Side-chain changes in a minibinder against a bacterial DUF427 protein

The target was a bacterial DUF427 domain-containing protein, possibly just one domain of it. Its binding site consisted mostly of loops, mixing hydrophobic side chains with charged and polar ones.

Target sequence: MAAVERIPPGPGQESVWDYPRPPTLEPVPARLRVEFAGVVIADTQQGWRVLETSHPPTYYLPLADVVPDVLQPAEGSSVCEWKGVARYYDVVVGIRRARRAAWAYPHPRPRYAALAELVGFMPALMDRCLVGDEVARPQPGGFYGGWITDAIVGPFKGQPGTMHW

Starting 70-residue minibinder: GLSFDELDEDERKIAEIIRKSPLEDTEFDLAGRLASMVVLRRKDPEKLTDEEIDKAFEEVKEFIRKNFLQ

Modelled complex:
Amino acid sequence: MAAVERIPPGPGQESVWDYPRPPTLEPVPARLRVEFAGVVIADTQQGWRVLETSHPPTYYLPLADVVPDVLQPAEGSSVCEWKGVARYYDVVVGIRRARRAAWAYPHPRPRYAALAELVGFMPALMDRCLVGDEVARPQPGGFYGGWITDAIVGPFKGQPGTMHW
Amino acid sequence: GLSFDELDEDERKIAEIIRKSPLEDTEFDLAGRLASMVVLRRKDPEKLTDEEIDKAFEEVKEFIRKNFLQ
């Protein structure tokens, strides 16, 4: 990999360049909330996150902690080399619809077995995604679902010219 | 192994983007997207095994190395 100008993490910060590949899956002690169309659609203290080199963390919340009926199956699948087959959902509240804004791995590969009952959300397509009381910023580029908080330093994959990261 | 003749129209579009990229290494995300498209064209995602996923990703990485990286 070409040399990447890393941002040194300060106290209480993590560099995404210290994250492993293959990715690691770990519990999140902080409260996680997702808001869409004026509604808190998910709220948990039993969240998880996936950490992968160059990516801000992707957060996953238990399906049981998502408001009923807001996730509607979307067409199509994708295959992640590490996690397995992803299924996608629209997020729907009243007349508002965010297309393919959530995803799950209902049959994850064994290393990621804890994902089986969890769902991820694209911060760019929600009103807010919160880690504790902090509103996360979406990972750049529109394709990835990483949640950027002040505790996380990059540079982050998803910017132009970073497809090889 | 995988060959150009086996790619459908949409897969060829992704492969062409990979070919035009000024990259020394296999594009992890674009190669992964191509591999996902190829494997999903071949088999129902609910029937895929971990071994089939691994094989498909390796086939696409090898195809890219052989055809686009010099």
């Amino acid at each position: 990999m070409a040399a990447v100008e890393r941002i040194p993490p300060g106290p209480g910060q993590e560099s995404v360049w210290d994250y492993p590949r293959p990715p690691t899956l770990e519990p999140v002690p902080a409260r996680l909330r997702v808001e869409f169309a004026g509604v808190v659609i998910a709220d948990t203290q039993q969240g998880w996150r996936v950490l992968e080199t160059s990516h801000p963390p992707t957060y996953y919340l238990p399906l049981a902690d998502v408001v009923p009926d807001v996730l509607q199956p979307a067409e199509g699948s994708s295959v992640c080399e590490w996690k397995g087959v992803a299924r996608y959902y629209d997020v729907v509240v009243g007349i508002r619809r965010a297309r393919r804004a959530a995803w799950a791995y209902p049959h994850p590969r064994p290393r990621y077995a804890a994902l089986a009952e969890l769902v991820g959300f694209m911060p760019a397509l929600m009103d807010r995604c919160l880690v504790g009381d902090e509103v996360a910023r979406p990972q750049p580029g529109g394709f990835y679902g990483g949640w950027i908080t002040d505790a996380i330093v990059g540079p982050f994959k998803g910017q132009p010219g970073t497809m090889h990261w | 192994g995988l060959s150009f003749d086996e790619l459908d129209e949409d897969e060829r579009k992704i492969a062409e983007i990979i070919r035009k990229s000024p990259l020394e290494d296999t594009e992890f995300d674009l190669a992964g997207r191509l591999a996902s498209m190829v494997v999903l064209r071949r088999k129902d995602p609910e029937k895929l095994t971990d071994e089939e996923i691994d094989k498909a990703f390796e086939e696409v990485k090898e195809f890219i190395r052989k055809n686009f990286l010099q």

All structures and binding effects here were computed, not measured in experiments. Each design was made from the best one so far, called the reference, and compared with it.

The first design changed binder Leu30 to Trp and Phe57 to Ile. Leu30, in helix 2, had rested against target Met163, and Phe57, in helix 3, against target Val79 and Glu81. Predicted binding was far weaker, and the binder could not be placed reliably. Crowding at one position and lost packing at the other may both have contributed.

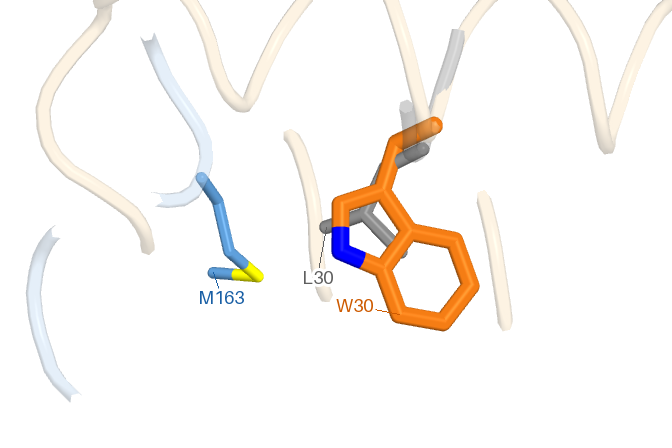
Leu30 to Trp on the reference pose near target Met163, with the old side chain gray, the new one orange and target residues blue. The close-ups each come from a single predicted structure, whose polar contacts are dashed; the text follows the consensus of the predictions, so the two can differ.

Binder Leu48, a loop residue grazing target Val79 and Val85, was next changed to Met. This weakened predicted binding. No dependable complex emerged, and such light contacts did not explain the loss.

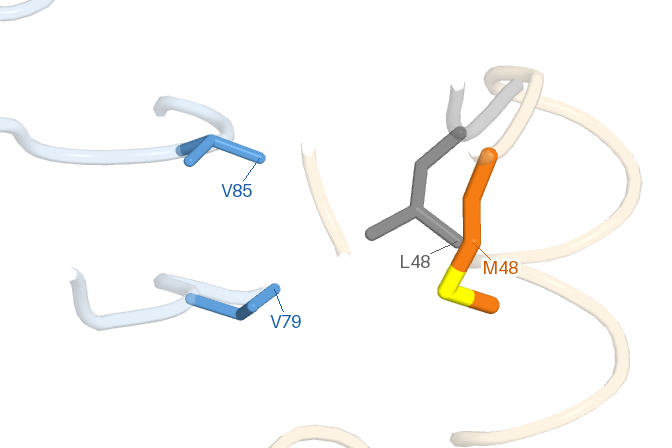
Leu48 to Met beside target Val79 and Val85.

Phe57 to Val replaced the binder ring lying against target Val79 and Glu81. The design was predicted to bind more weakly. Its placement was uncertain, but valine was probably too short to cover the same surface.

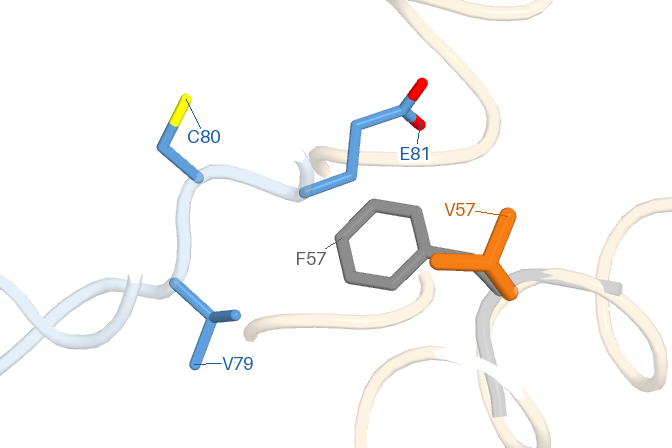
Phe57 to Val with target Val79, Cys80 and Glu81.

Phe57 to Ile, now alone, offered those same target residues a side chain one carbon larger than valine. Again predicted binding fell, with no trustworthy pose. Hydrophobicity alone apparently could not replace the ring's reach and flat face.

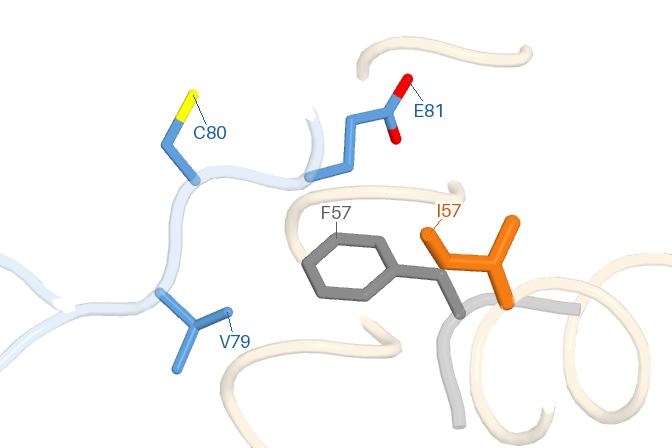
Phe57 to Ile with target Val79, Cys80 and Glu81.

Leu23 to Glu came together with Ile53 to Leu. The binder's loop residue Leu23 had brushed target His164, while Ile53 in helix 3 sat against target Val79. Weaker predicted binding followed. The binding geometry was unresolved, and the effects of new charge and altered branching could not be separated.

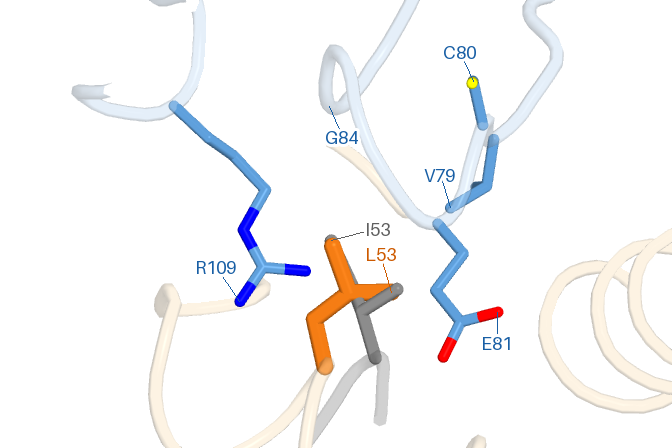
Ile53 to Leu among target Val79, Glu81, Gly84 and Arg109.

Leu23 to Ala trimmed the binder side chain near target His164 to a methyl group. Predicted binding was stronger, and this became the reference. Ala23 made no lasting target contact, but binder Ile17 now met target Met163, suggesting that the smaller residue let this region settle differently.

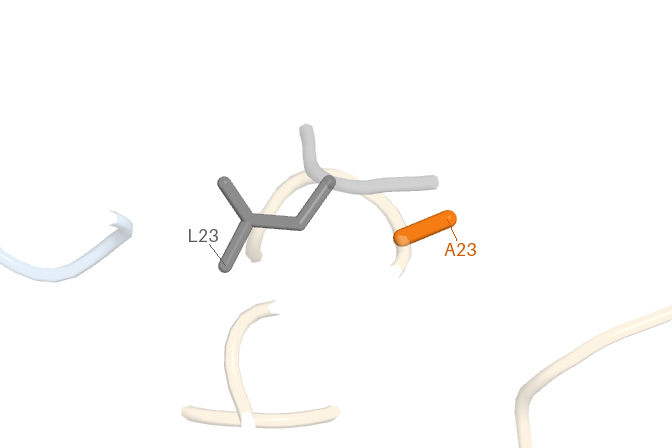
Leu23 to Ala, with the earlier binder laid onto the new pose.

On this Ala23 background, Leu48 to Met again altered the binder residue skimming target Val79 and Val85. It lowered predicted binding here too, leaving no reliable structure to show why.

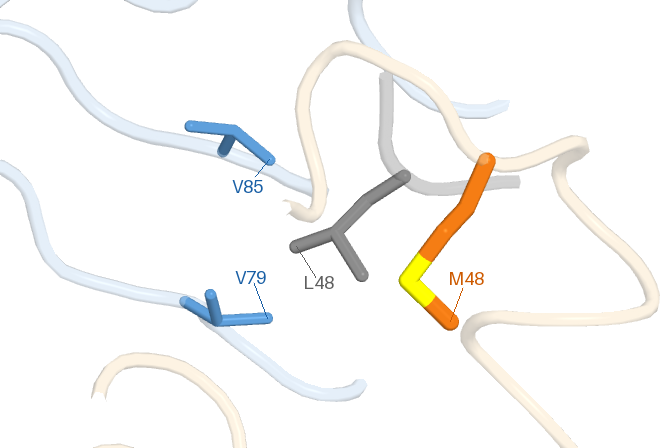
Leu48 to Met on the reference pose, near target Val79 and Val85.

The next design combined Glu27 to Asp in helix 2 with Lys61 to Tyr in helix 3. The old residues had formed salt bridges with target Arg21 and Glu81, respectively. Predicted binding was about unchanged, so neither mutation was kept. Asp27 paired with target Lys157 and touched target Met163 and His164, while Tyr61 lay against target Glu81 and hydrogen-bonded to it. Binder Pro22 lost its contact with target His164, so gains and losses may have cancelled.

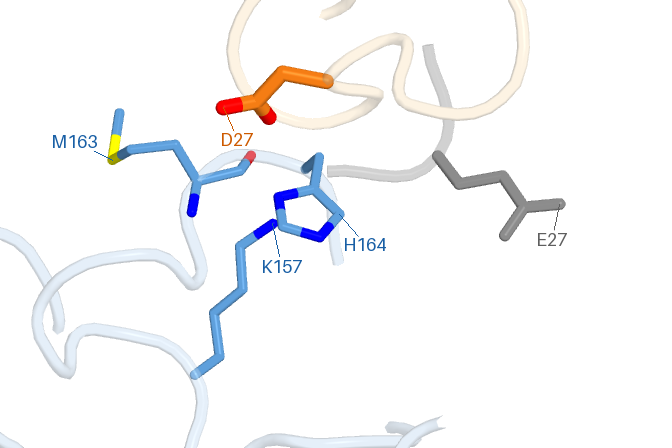
Glu27 to Asp near target Lys157, Met163 and His164, with the earlier binder laid onto the new pose.

Pro22 to Tyr changed the binder loop residue that leaned on target His164 in the reference. The result was weaker predicted binding. Tyrosine found no consistent partner, so the loop probably gave up both a contact and proline's rigidity for nothing in return.

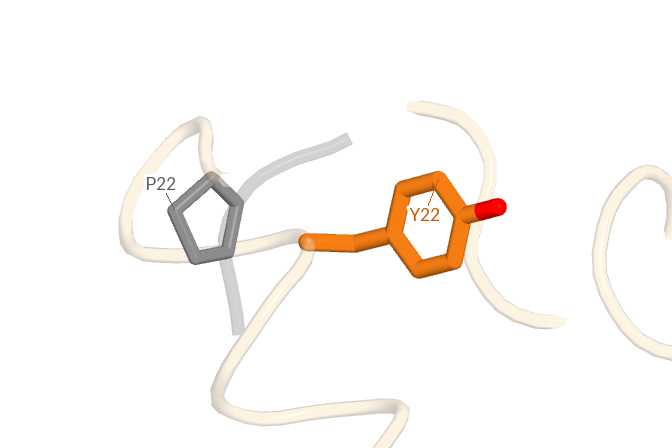
Pro22 to Tyr, with the earlier binder laid onto the new pose.

Glu27 to Arg reversed the binder charge that had paired with target Arg21. Predicted binding strengthened, and the mutation was carried forward. Arg27 itself held no stable target contact, but binder Asp25 gained a salt bridge to target Arg21 and a hydrogen bond to target Ser54. Binder Ala23 also met target Trp165, while binder Ile17 and Leu30 left target Met163. The benefit seemed indirect, through a rearrangement that engaged Asp25.

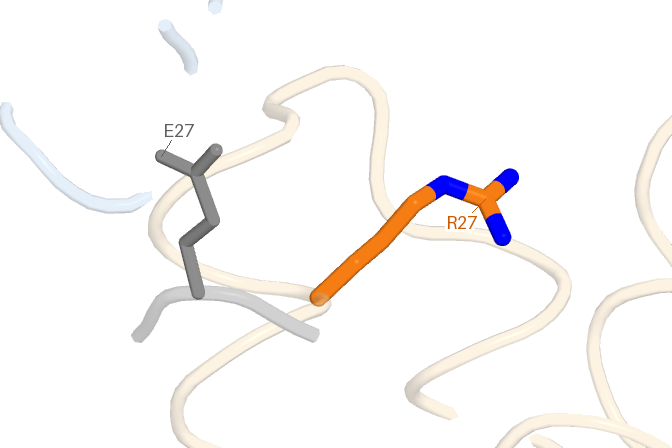
Glu27 to Arg, with the earlier binder laid onto the new pose.

Ala23 to Leu was then paired with Leu30 to Phe. Binder Ala23 had touched target Trp165, whereas Leu30 no longer had a regular partner. The pair gave stronger predicted binding and became the reference. Leu23 reached target Ala2, Ala3, Val4 and Thr162, and Phe30 recovered the contact with target Met163. Both larger side chains plausibly filled space in the shifted interface, though neither was tested alone on this background.

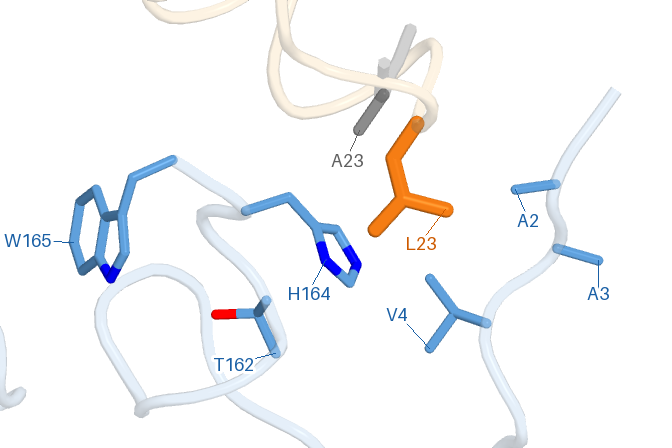
Ala23 to Leu among target Ala2, Ala3, Val4, Thr162, His164 and Trp165.

Leu40 to Pro altered a binder helix 2 residue lying across target Ser77, Ser78 and Val79. Predicted binding dropped sharply, and no convincing complex was found. Proline lacks the backbone NH used in helical hydrogen bonds, so it likely distorted the helix as well as removing leucine's packing.

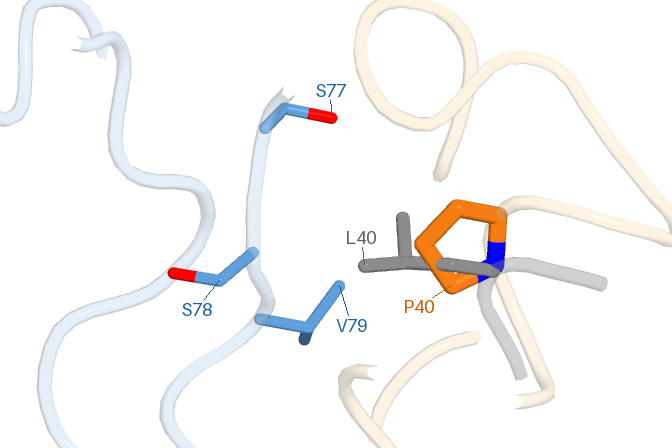
Leu40 to Pro beside target Ser77, Ser78 and Val79.

Asp8 to Asn neutralized a binder loop residue with no persistent target contact. Predicted binding stayed much the same, and the reference stood. Asn8 was equally unengaged, which presumably explained the tolerance.

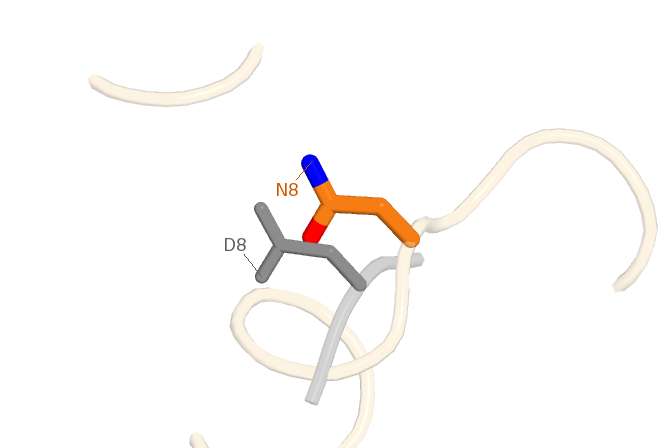
Asp8 to Asn in the binder.

Another design joined Arg33 to Glu with Phe57 to Val. Binder Arg33, in helix 2, had lain against target Phe143 and Tyr144 and hydrogen-bonded to the latter, while Phe57 covered target Val79 and Glu81. Much weaker binding was predicted, without a credible pose. Val57 had already been unfavorable on the starting background, and glutamate probably suited the aromatic patch less well than arginine, but its share of the loss was unknown.

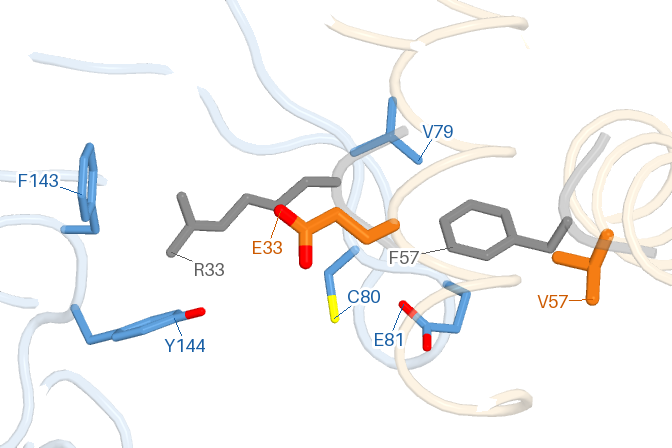
Arg33 to Glu and Phe57 to Val with target Val79, Glu81, Phe143 and Tyr144.

Lys20 to His changed a binder helix 1 residue just within reach of target His164 and Trp165. It made little difference to predicted binding and was not kept. His20 had no lasting contact, and there was probably little to lose at this edge.

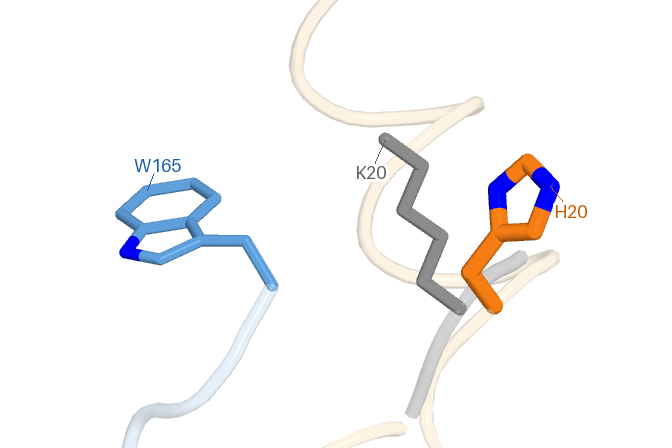
Lys20 to His near target Trp165.

Pro45 to Tyr accompanied Ile53 to Leu, replacing a binder loop residue against target Ser77 and a helix residue against target Val79. Predicted binding was far weaker, and the pose was uncertain. A loosened loop or a poorer fit around the valine could have been responsible, but neither mutation was isolated.

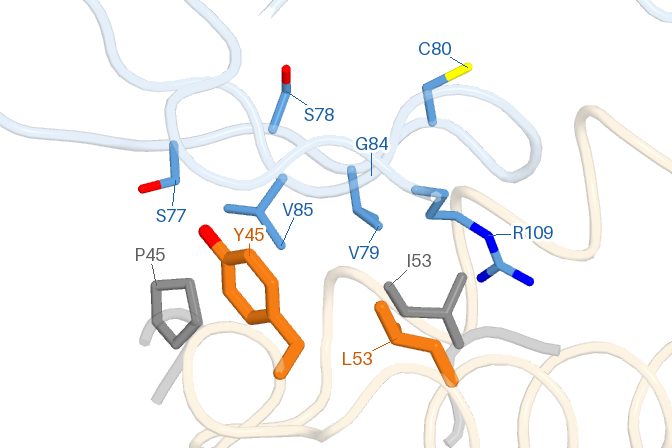
Pro45 to Tyr and Ile53 to Leu with target Ser77, Val79, Gly84 and Arg109.

Leu48 to Met was then combined with Glu52 to Asp. Binder Leu48 still only grazed target Val79 and Val85, and Glu52 in helix 3 had no regular target partner. Predicted binding came out stronger, and both mutations were kept. Met48 settled against both valines, while Asp52 remained unengaged. Since Met48 alone had twice weakened predicted binding, its fit may have depended on Asp52, on the intervening mutations, or on both.

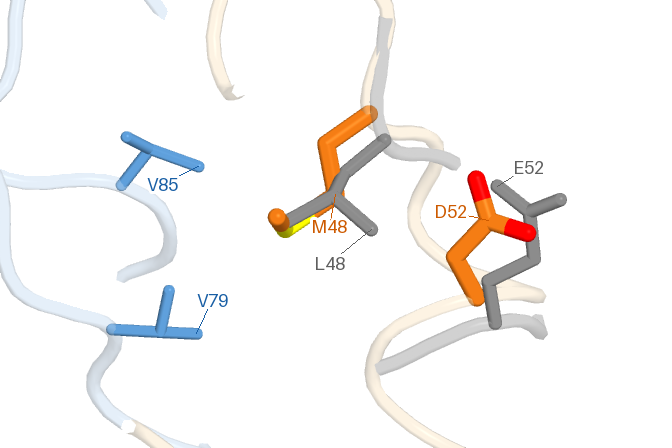
Leu48 to Met and Glu52 to Asp with target Val79 and Val85.

That design was the best overall, with far stronger predicted binding than the start and a confidently modelled interface. It carried Arg27, Phe30, Met48 and Asp52, with position 23 back at leucine.

Final sequence: GLSFDELDEDERKIAEIIRKSPLEDTRFDFAGRLASMVVLRRKDPEKMTDEDIDKAFEEVKEFIRKNFLQ

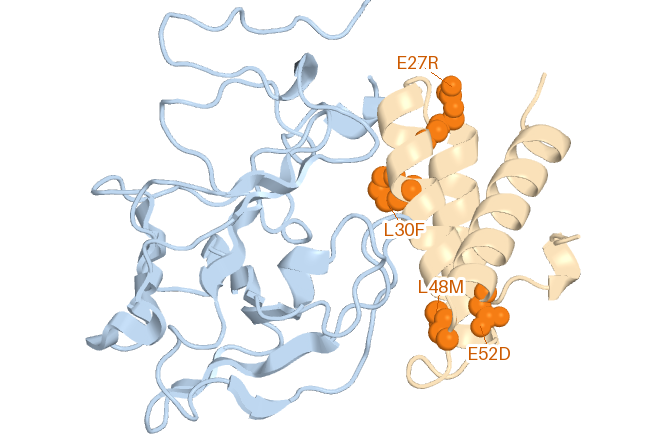
The final complex, with the target pale blue, the binder pale orange and side chains differing from the start as orange spheres.

The predictions favored a hydrophobic cover over the target stretch from Ser77 to Val85, supplied by binder Val39, Leu40, Pro45, Ile53 and an aromatic Phe57, with Met48 favored only in its final context. At the other end, binder Pro22 and Leu23 met target Trp165, and binder Phe30 met target Met163, although the preferred size at position 23 seemed to depend on its neighbors.

Around this packing, the best model placed binder acids against target bases: Asp25 with Arg21 and Lys157, Glu46 with Arg87, and Asp50 and Asp54 with Arg109. Binder Lys61 paired with target Glu81, binder Asp29 and Arg33 hydrogen-bonded to target Tyr144, and binder Ser36 to the backbone of target Val79, though most of these polar positions were never varied. In the binder, the predictions preferred Arg over Glu at 27 and disfavored Pro at 40, Tyr at 22 and smaller branched residues at 57. Trp30, Glu23, Glu33, Tyr45 and Leu53 looked worth avoiding too, but only on the evidence of paired mutations.